# Substitutions in a minibinder against a HicB-like antitoxin domain

Target sequence: MAETNIVYPVIIKKDGDTYLVYVPDFDGMTEGTSLANAIEMARDYIGLACLEFDDRKEALPKMSTAEQAKMLAKEKADDEEFAFSDGEVTYVDLNLPKYKAQVRNQSVKKNCTLPQWLSEEAEEAGINFSKVLQDGLIAILRSRA

Starting binder, 87 residues: GEPAFTAETYKELTPLLRELRRHFRRGEGVEYDEEDEELQPIRRSFREAERQLEETSDEDDEYLRRLRDHVFVLIRRFRRILARRLQ

The predicted pose of the binder on its target:
Amino acid sequence: MAETNIVYPVIIKKDGDTYLVYVPDFDGMTEGTSLANAIEMARDYIGLACLEFDDRKEALPKMSTAEQAKMLAKEKADDEEFAFSDGEVTYVDLNLPKYKAQVRNQSVKKNCTLPQWLSEEAEEAGINFSKVLQDGLIAILRSRA
Amino acid sequence: GEPAFTAETYKELTPLLRELRRHFRRGEGVEYDEEDEELQPIRRSFREAERQLEETSDEDDEYLRRLRDHVFVLIRRFRRILARRLQ
């Protein structure tokens, strides 16, 4: 079966030159410098939030409808005078497997110390320290299997 | 060692923005200053988050980079709210 995007309502409100974003199903807040950027920031916030649910092995929140999103915003406004109840609602989709791949395929920095002569000679030779380290670790791990 | 910036730090800031807004709405029409007792704990929390963010090393961790972007947004929002209310 083909994967389908997940979808959540967000509420966007312009405040001066800024577009404020509220994500009711995650109780999240972000903002953008334009409408397009606000939608991108909303999508990114949803992705980050979903990674946390995955890490806790919890089911994602059920998608609210636009009407339910307005009700959630109103509940927050009534208790805390939060201003998103009069914002505009839009639906934002996200390809969650793609998002996970983007944030998980990161190089990790490792600090290490080398004898000075070795470091200097390797630099003079133009050796890619990271590549050598990666290849070496892979070789060692294969030999121990 | 420097404090690690985490998703928990980000989660704590959003409710504080709501508290800040609630504070100013309760006193609508009232002038505020930097010595407001209800503001001080909120200001301290945002200053601590900013310090943690500045002290966290730049990592090639895409997750942390994206999380940092959203925290910067919250810090800027906090500052704009204060600037509008503290004259």

The target is a HicB-like antitoxin domain-containing protein from an unclassified Oribacterium. Its site combines a largely hydrophobic helical surface (M41, Y45, L48, L51, Y99, V103), bordered by D44 and E52, with strands bearing M29, T30 and E31 and an acidic loop around D79. The binder meets it with helices 1 and 3.

All structures and changes in binding here are computed, not measured. Substitutions are always in the binder, and each trial modifies the best design so far, called the working design.

## Trial 1: R21->S, D69->P, V73->A

True or false: this variant is predicted to bind less tightly than the starting design. False; it is predicted to bind more tightly.

On helix 1, R21 only grazes target E81 and F82, whereas serine rests against target D79. On helix 3, proline makes fuller contact with target M41 than aspartate does, and alanine keeps valine's contacts with target T30 and E31. Binder R77 gains a salt bridge to target D79. Removing a charge beside methionine may help, but no substitution is tested alone. All three enter the working design.

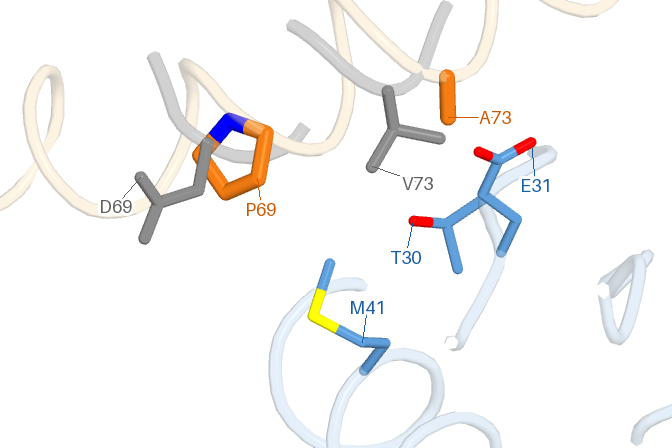
V73->A and D69->P near target T30, E31 and M41, with old side chains gray, new ones orange and target residues blue. Each close-up shows one of several predicted models, with close polar atoms joined by dashes; the description keeps to bonds found in a majority of the models.

## Trial 2: E62->D, R76->A

Would I regret ordering this variant, going by predicted binding? Probably; it gets worse.

Both sit on helix 3. Aspartate still touches target V103, but alanine gives up R76's salt bridge to target E31 and hardly reaches it. Binder R77 also loses its bridge to target D79. Weaker charge pairing is a plausible cause, and the pair is dropped.

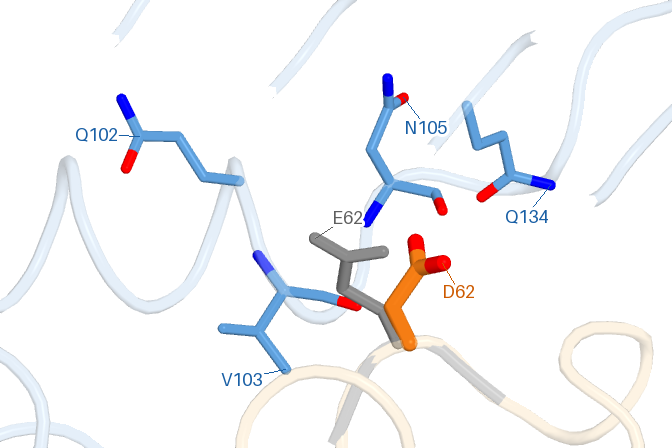
E62->D near target Q102, V103, N105 and Q134, with the old binder laid onto the new pose.

## Trial 3: A7->T, E62->L, Y63->F

What are these likely to do to binding? The prediction is a large decline.

Threonine on helix 1 makes closer contact with target E52, and leucine stays against target V103. On helix 3, phenylalanine keeps Y63's contacts with target L48 and L51 but loses V103 and, lacking a hydroxyl, the hydrogen bond to E52. These changes do not single out a cause. None is kept.

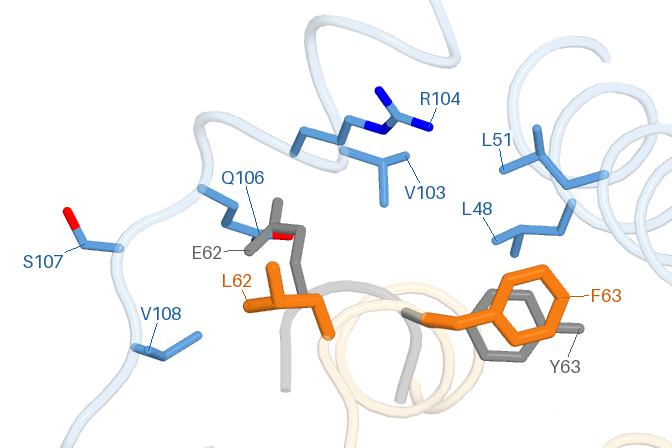
Y63->F and E62->L near target L48, L51, V103 and R104.

## Trial 4: K11->Q, Y63->F, L74->D

True or false: this variant is expected to bind less tightly than the working design. True, and by a wide margin.

Glutamine on helix 1 loses K11's contact with target E52, while F63 touches target L48 and V103 but not L51 or E52. Aspartate at 74 puts a charge beside hydrophobic target M29, probably a poor match. The binder moves, and its Y10 loses both a hydrogen bond to the target M29 backbone and contact with target Y45. The set is discarded.

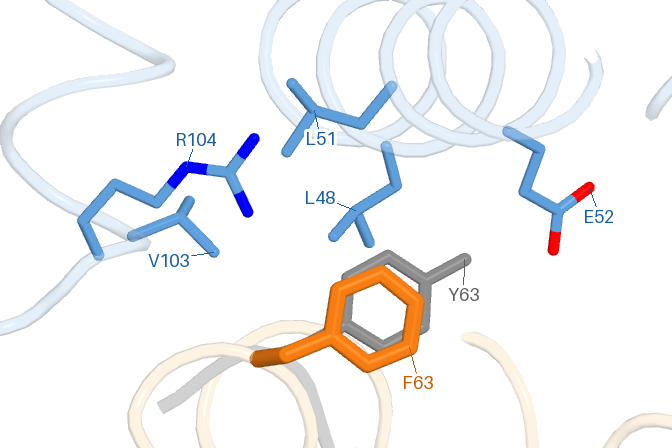
Y63->F near target L48, L51, E52, V103 and R104.

## Trial 5: S21->N, R77->M

Is this a pair I'd regret ordering? Not really; predicted binding is about unchanged.

Asparagine adds a hydrogen bond to target D79. On helix 3, methionine forfeits R77's salt bridge to that residue but lies against target M29, T30 and F82. The new contacts may offset the lost charge pair. The working design stays as it is.

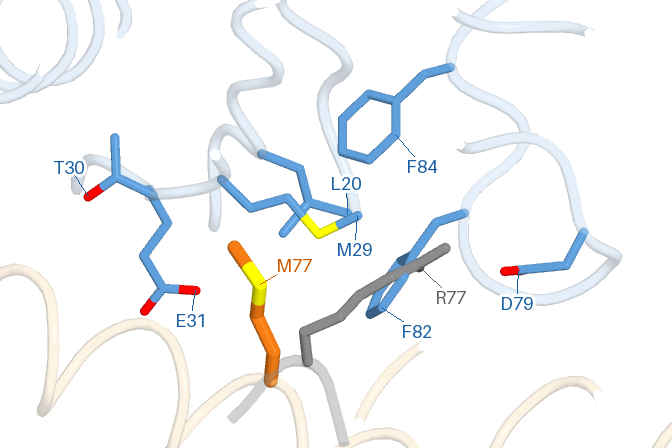
R77->M near target M29, T30, D79 and F82.

## Trial 6: R66->K, A73->E

What should these helix 3 substitutions do to binding? Diminish it greatly, the prediction says.

R66 forms a salt bridge with target D44 and lies along target L48, Y99 and V103, while A73 sits against target T30 and E31. The variant docks differently, and neither new residue holds a steady contact. Lysine may lack arginine's reach, or glutamate may be repelled by target E31. Both are dropped.

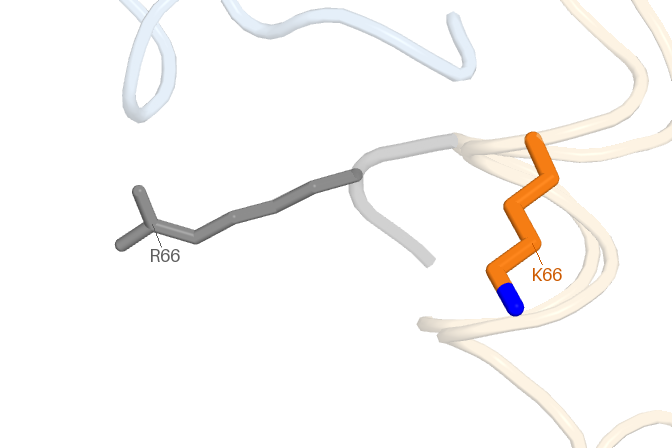
R66->K, with the old binder laid onto the new pose and no target residue close enough to draw.

## Trial 7: E62->T, H70->L

True or false: this pair is predicted to weaken binding. True, severely.

E62 touches target V103. H70, in the middle of helix 3, hydrogen-bonds to target T30 and D44 while nestling against M41 and Y45. Leucine cannot make those bonds, which may be the main cost, but the variant has no reliable placement from which to read contacts. It is set aside.

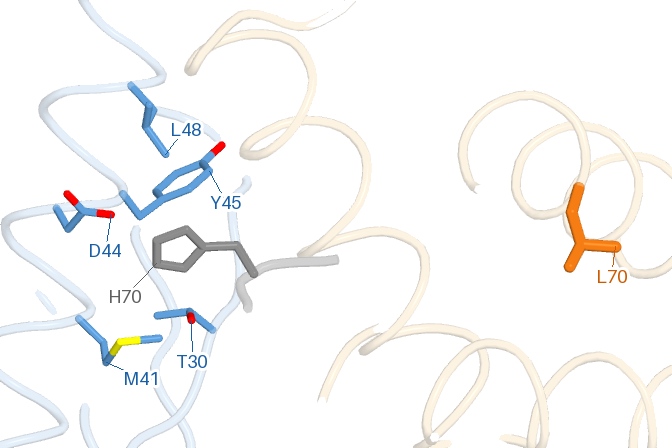
H70->L near target T30, M41, D44, Y45 and L48, with the variant laid onto the earlier design's pose.

## Trial 8: Y63->L, H70->Q, R76->H

Would I regret ordering this one? Probably; predicted binding is far worse.

Again the binder's position is uncertain. The substitutions remove the aromatic ring beside target L48 and L51, the histidine linking target T30 and D44, and the arginine paired with target E31. Glutamine can hydrogen-bond but lacks histidine's flat ring, so shape may matter too. None is carried forward.

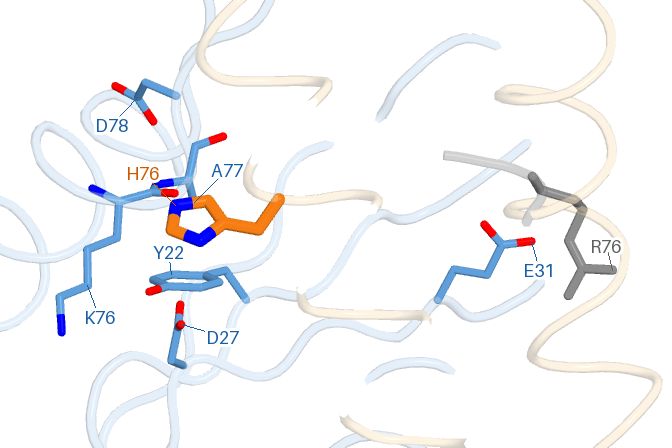
R76->H near target D27, E31 and K76, with the variant laid onto the earlier design's pose.

## Trial 9: R66->M, R76->H, R85->N

What is this set likely to do to binding? It is predicted to diminish it.

Methionine keeps R66's contacts with target L48, Y99 and V103 but cannot pair with D44. Further along helix 3, H76 and N85 replace salt bridges to target E31 and E81, respectively, with hydrogen bonds, and the binder settles slightly differently. This acidic surface seems to prefer positive partners. The arginines stay.

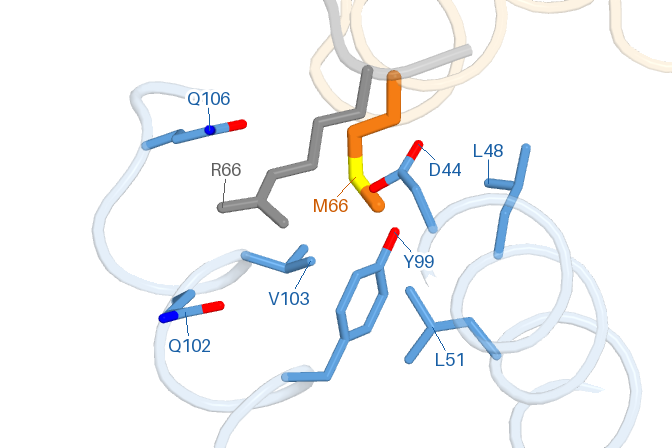
R66->M near target D44, L48, Y99 and V103.

## Trial 10: K11->Q, L74->F

True or false: this variant is computed to bind less tightly than the working design. True, it comes out weaker.

Glutamine still touches target E52 and removes a positive charge near target R56. Phenylalanine makes fuller contact with target M29 than leucine does. Both look reasonable, so the contacts do not explain the loss. Neither is kept.

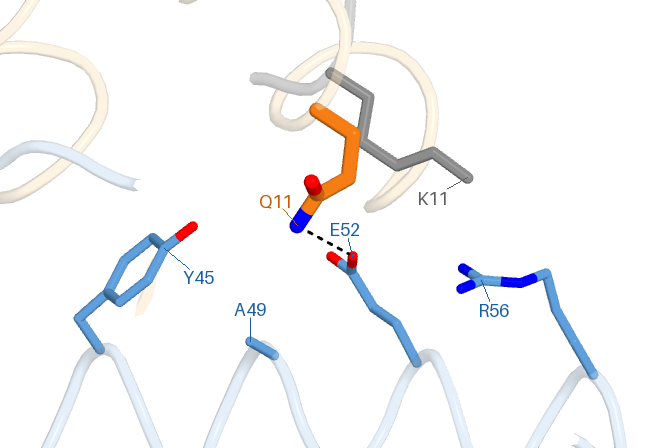
K11->Q near target Y45, A49, E52 and R56.

## Trial 11: L74->V, R76->P

Is this an order I'd regret? Probably; expected binding falls sharply.

Valine, like leucine, only brushes target M29. Proline loses R76's hold on target E31 and may distort helix 3. Binder R77, R80 and R85 also lose their salt bridges to target D79, E31 and E81, respectively, consistent with a disturbed helix end. The pair is discarded.

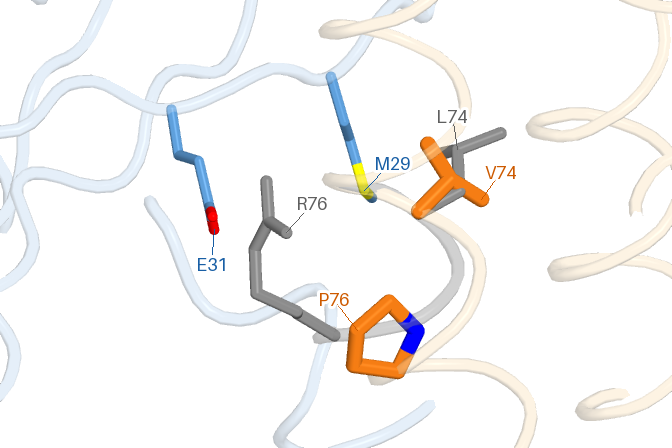
R76->P and L74->V near target M29 and E31.

## Trial 12: R18->D, Y63->F

What are these likely to do to binding? They are predicted to enhance it.

On helix 1, R18 pairs with target D27 but also lies against positive target K76. Aspartate reverses this, bridging to K76 while sitting near like-charged D27. F63 loses the hydrogen bond to target E52 yet touches L48, L51, E52 and V103, and binder L17 gains contact with target M29. Y63->F also appears in trials 3 and 4, so its companions probably decide much of the outcome. Both substitutions join the working design.

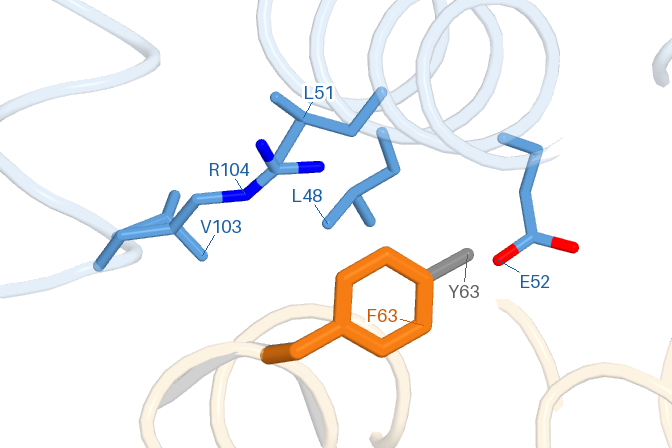
Y63->F near target L48, L51, E52, V103 and R104.

## Trial 13: S21->N, R80->K

True or false: this pair is predicted to loosen binding. True, considerably.

Asparagine loses serine's contact with target D78. On helix 3, lysine loses R80's salt bridge to target E31 and only skims E81. The binder moves, parting its Y10 from target M29 and Y45, and its K11 from target E52. S21->N appears without net harm in trial 5, so R80->K is the likelier cause, though the background differs. Both are dropped.

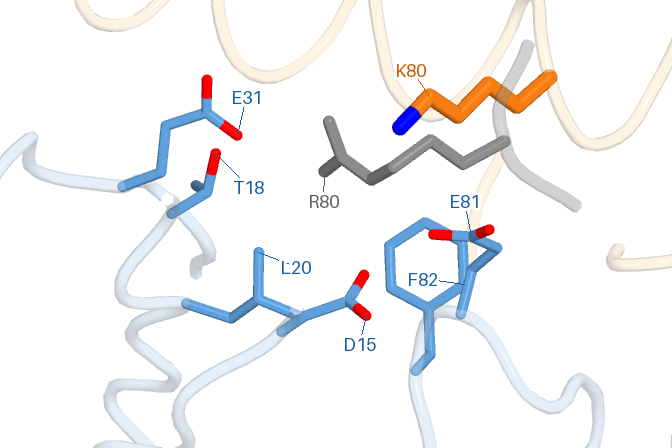
R80->K near target D15, E31, E81 and F82.

## Trial 14: P3->R, L67->M

Would I regret ordering this pair? Probably; the modelled binding is much weaker.

Loop position 3 has no lasting target contact with either residue, and methionine on helix 3 touches target L48 as leucine does. Yet the binder moves, and its Y10 and K11 lose the same contacts as in trial 13. The local contacts do not explain why. The working design stands.

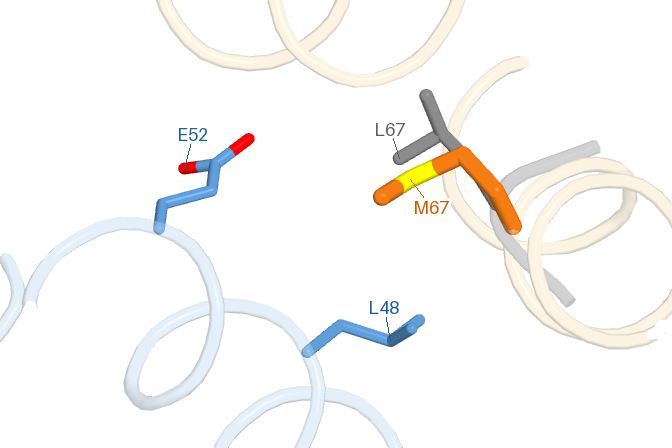
L67->M near target L48 and E52.

## Trial 15: Y10->V, R66->F

What should these do to binding? The prediction is a steep drop.

No dependable docking emerges. Valine cannot reproduce Y10's hydrogen bond to the target M29 backbone and is probably too short to cover target Y45. Phenylalanine cannot replace R66's salt bridge to target D44. Both interface helices may therefore lose an anchor, and neither substitution is kept.

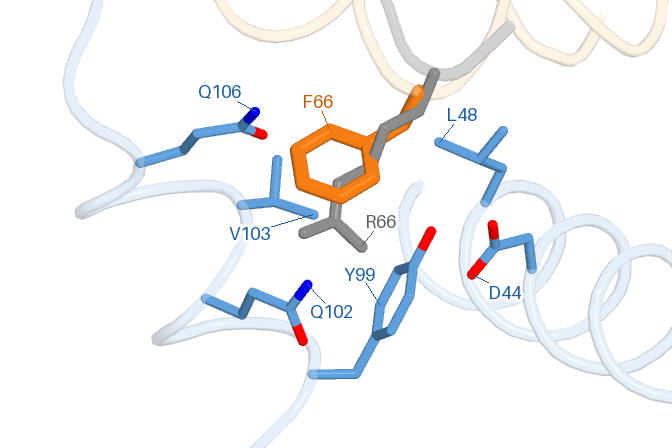
R66->F near target D44, L48, Y99 and V103.

## Trial 16: R22->V, R66->F

True or false: this variant is expected to bind less tightly than the working design. True, far less tightly.

On helix 1, R22 has no steady contact and valine only grazes target A77. F66 touches target L48, V103 and Q106 but loses D44 and Y99. With the other substitution so peripheral, losing R66 is the likelier cause. The pair is discarded.

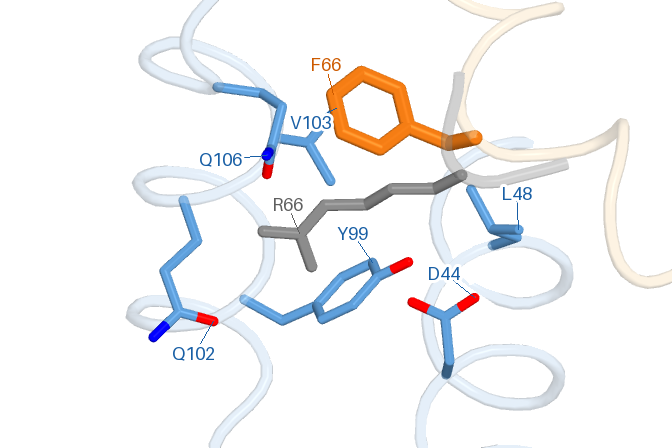
R66->F near target D44, L48, V103 and Q106.

## Trial 17: F24->V, R25->T, R65->I

Is this a set I'd regret ordering? Probably; predicted binding gets much worse.

On helix 1, valine loses F24's faint contact with target D79, while threonine skims D79 in place of R25's light touch on A77 and D78. Position 65 on helix 3 has no steady contact either way. The binder nevertheless moves, separating its L17 from target M29 and its D18 from target K76. An effect on the binder's own fold is possible but unproven. None is kept.

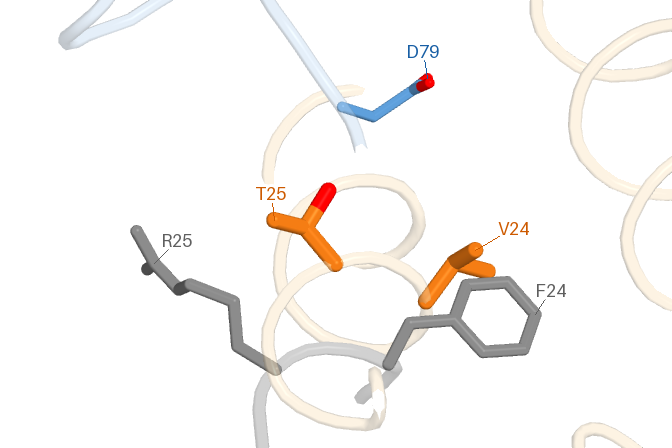
R25->T and F24->V near target D79, with the old binder laid onto the new pose.

## The final design

The best design comes from trial 12 and carries R18->D, R21->S, Y63->F, D69->P and V73->A. It is predicted to bind better than the start, with a confidently modelled interface.

Final sequence: GEPAFTAETYKELTPLLDELSRHFRRGEGVEYDEEDEELQPIRRSFREAERQLEETSDEDDEFLRRLRPHVFALIRRFRRILARRLQ

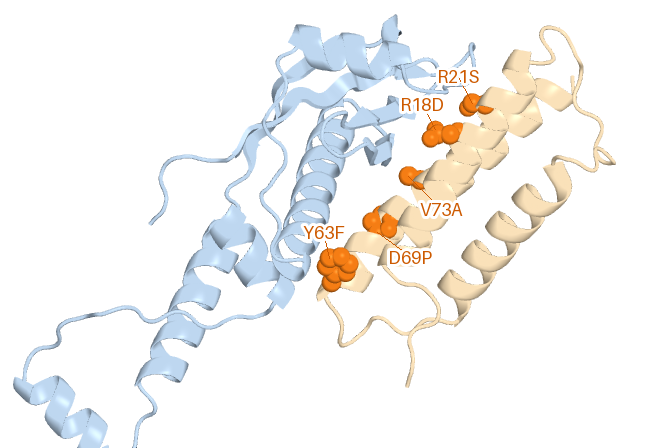
The whole final complex, with the target pale blue, the binder pale orange and side chains that differ from the start as orange spheres.

## What this target wants

Because substitutions come in groups, preferences at single positions are inferences. On binder helix 3, the predictions favor an aromatic ring at 63 against target L48, L51 and V103, arginine at 66 for target D44 and its hydrophobic neighbors, and histidine at 70 between target T30 and D44. They also favor leucines at 67 and 74, a small residue at 73, and arginines at 76 and 80 for target E31, with further positive charge toward the acidic loop.

On helix 1, they favor Y10 against target Y45 and the M29 backbone, and K11 beside target E52. Aspartate at 18 suits target K76 in the company of F63.

The predictions argue against neutralizing the key arginines, assuming lysine can replace them, or placing acids at 73 or 74. Proline is accepted at 69 but accompanies a large predicted loss at 76. Even residues with little target contact deserve care, since changing them can move the whole modelled binder.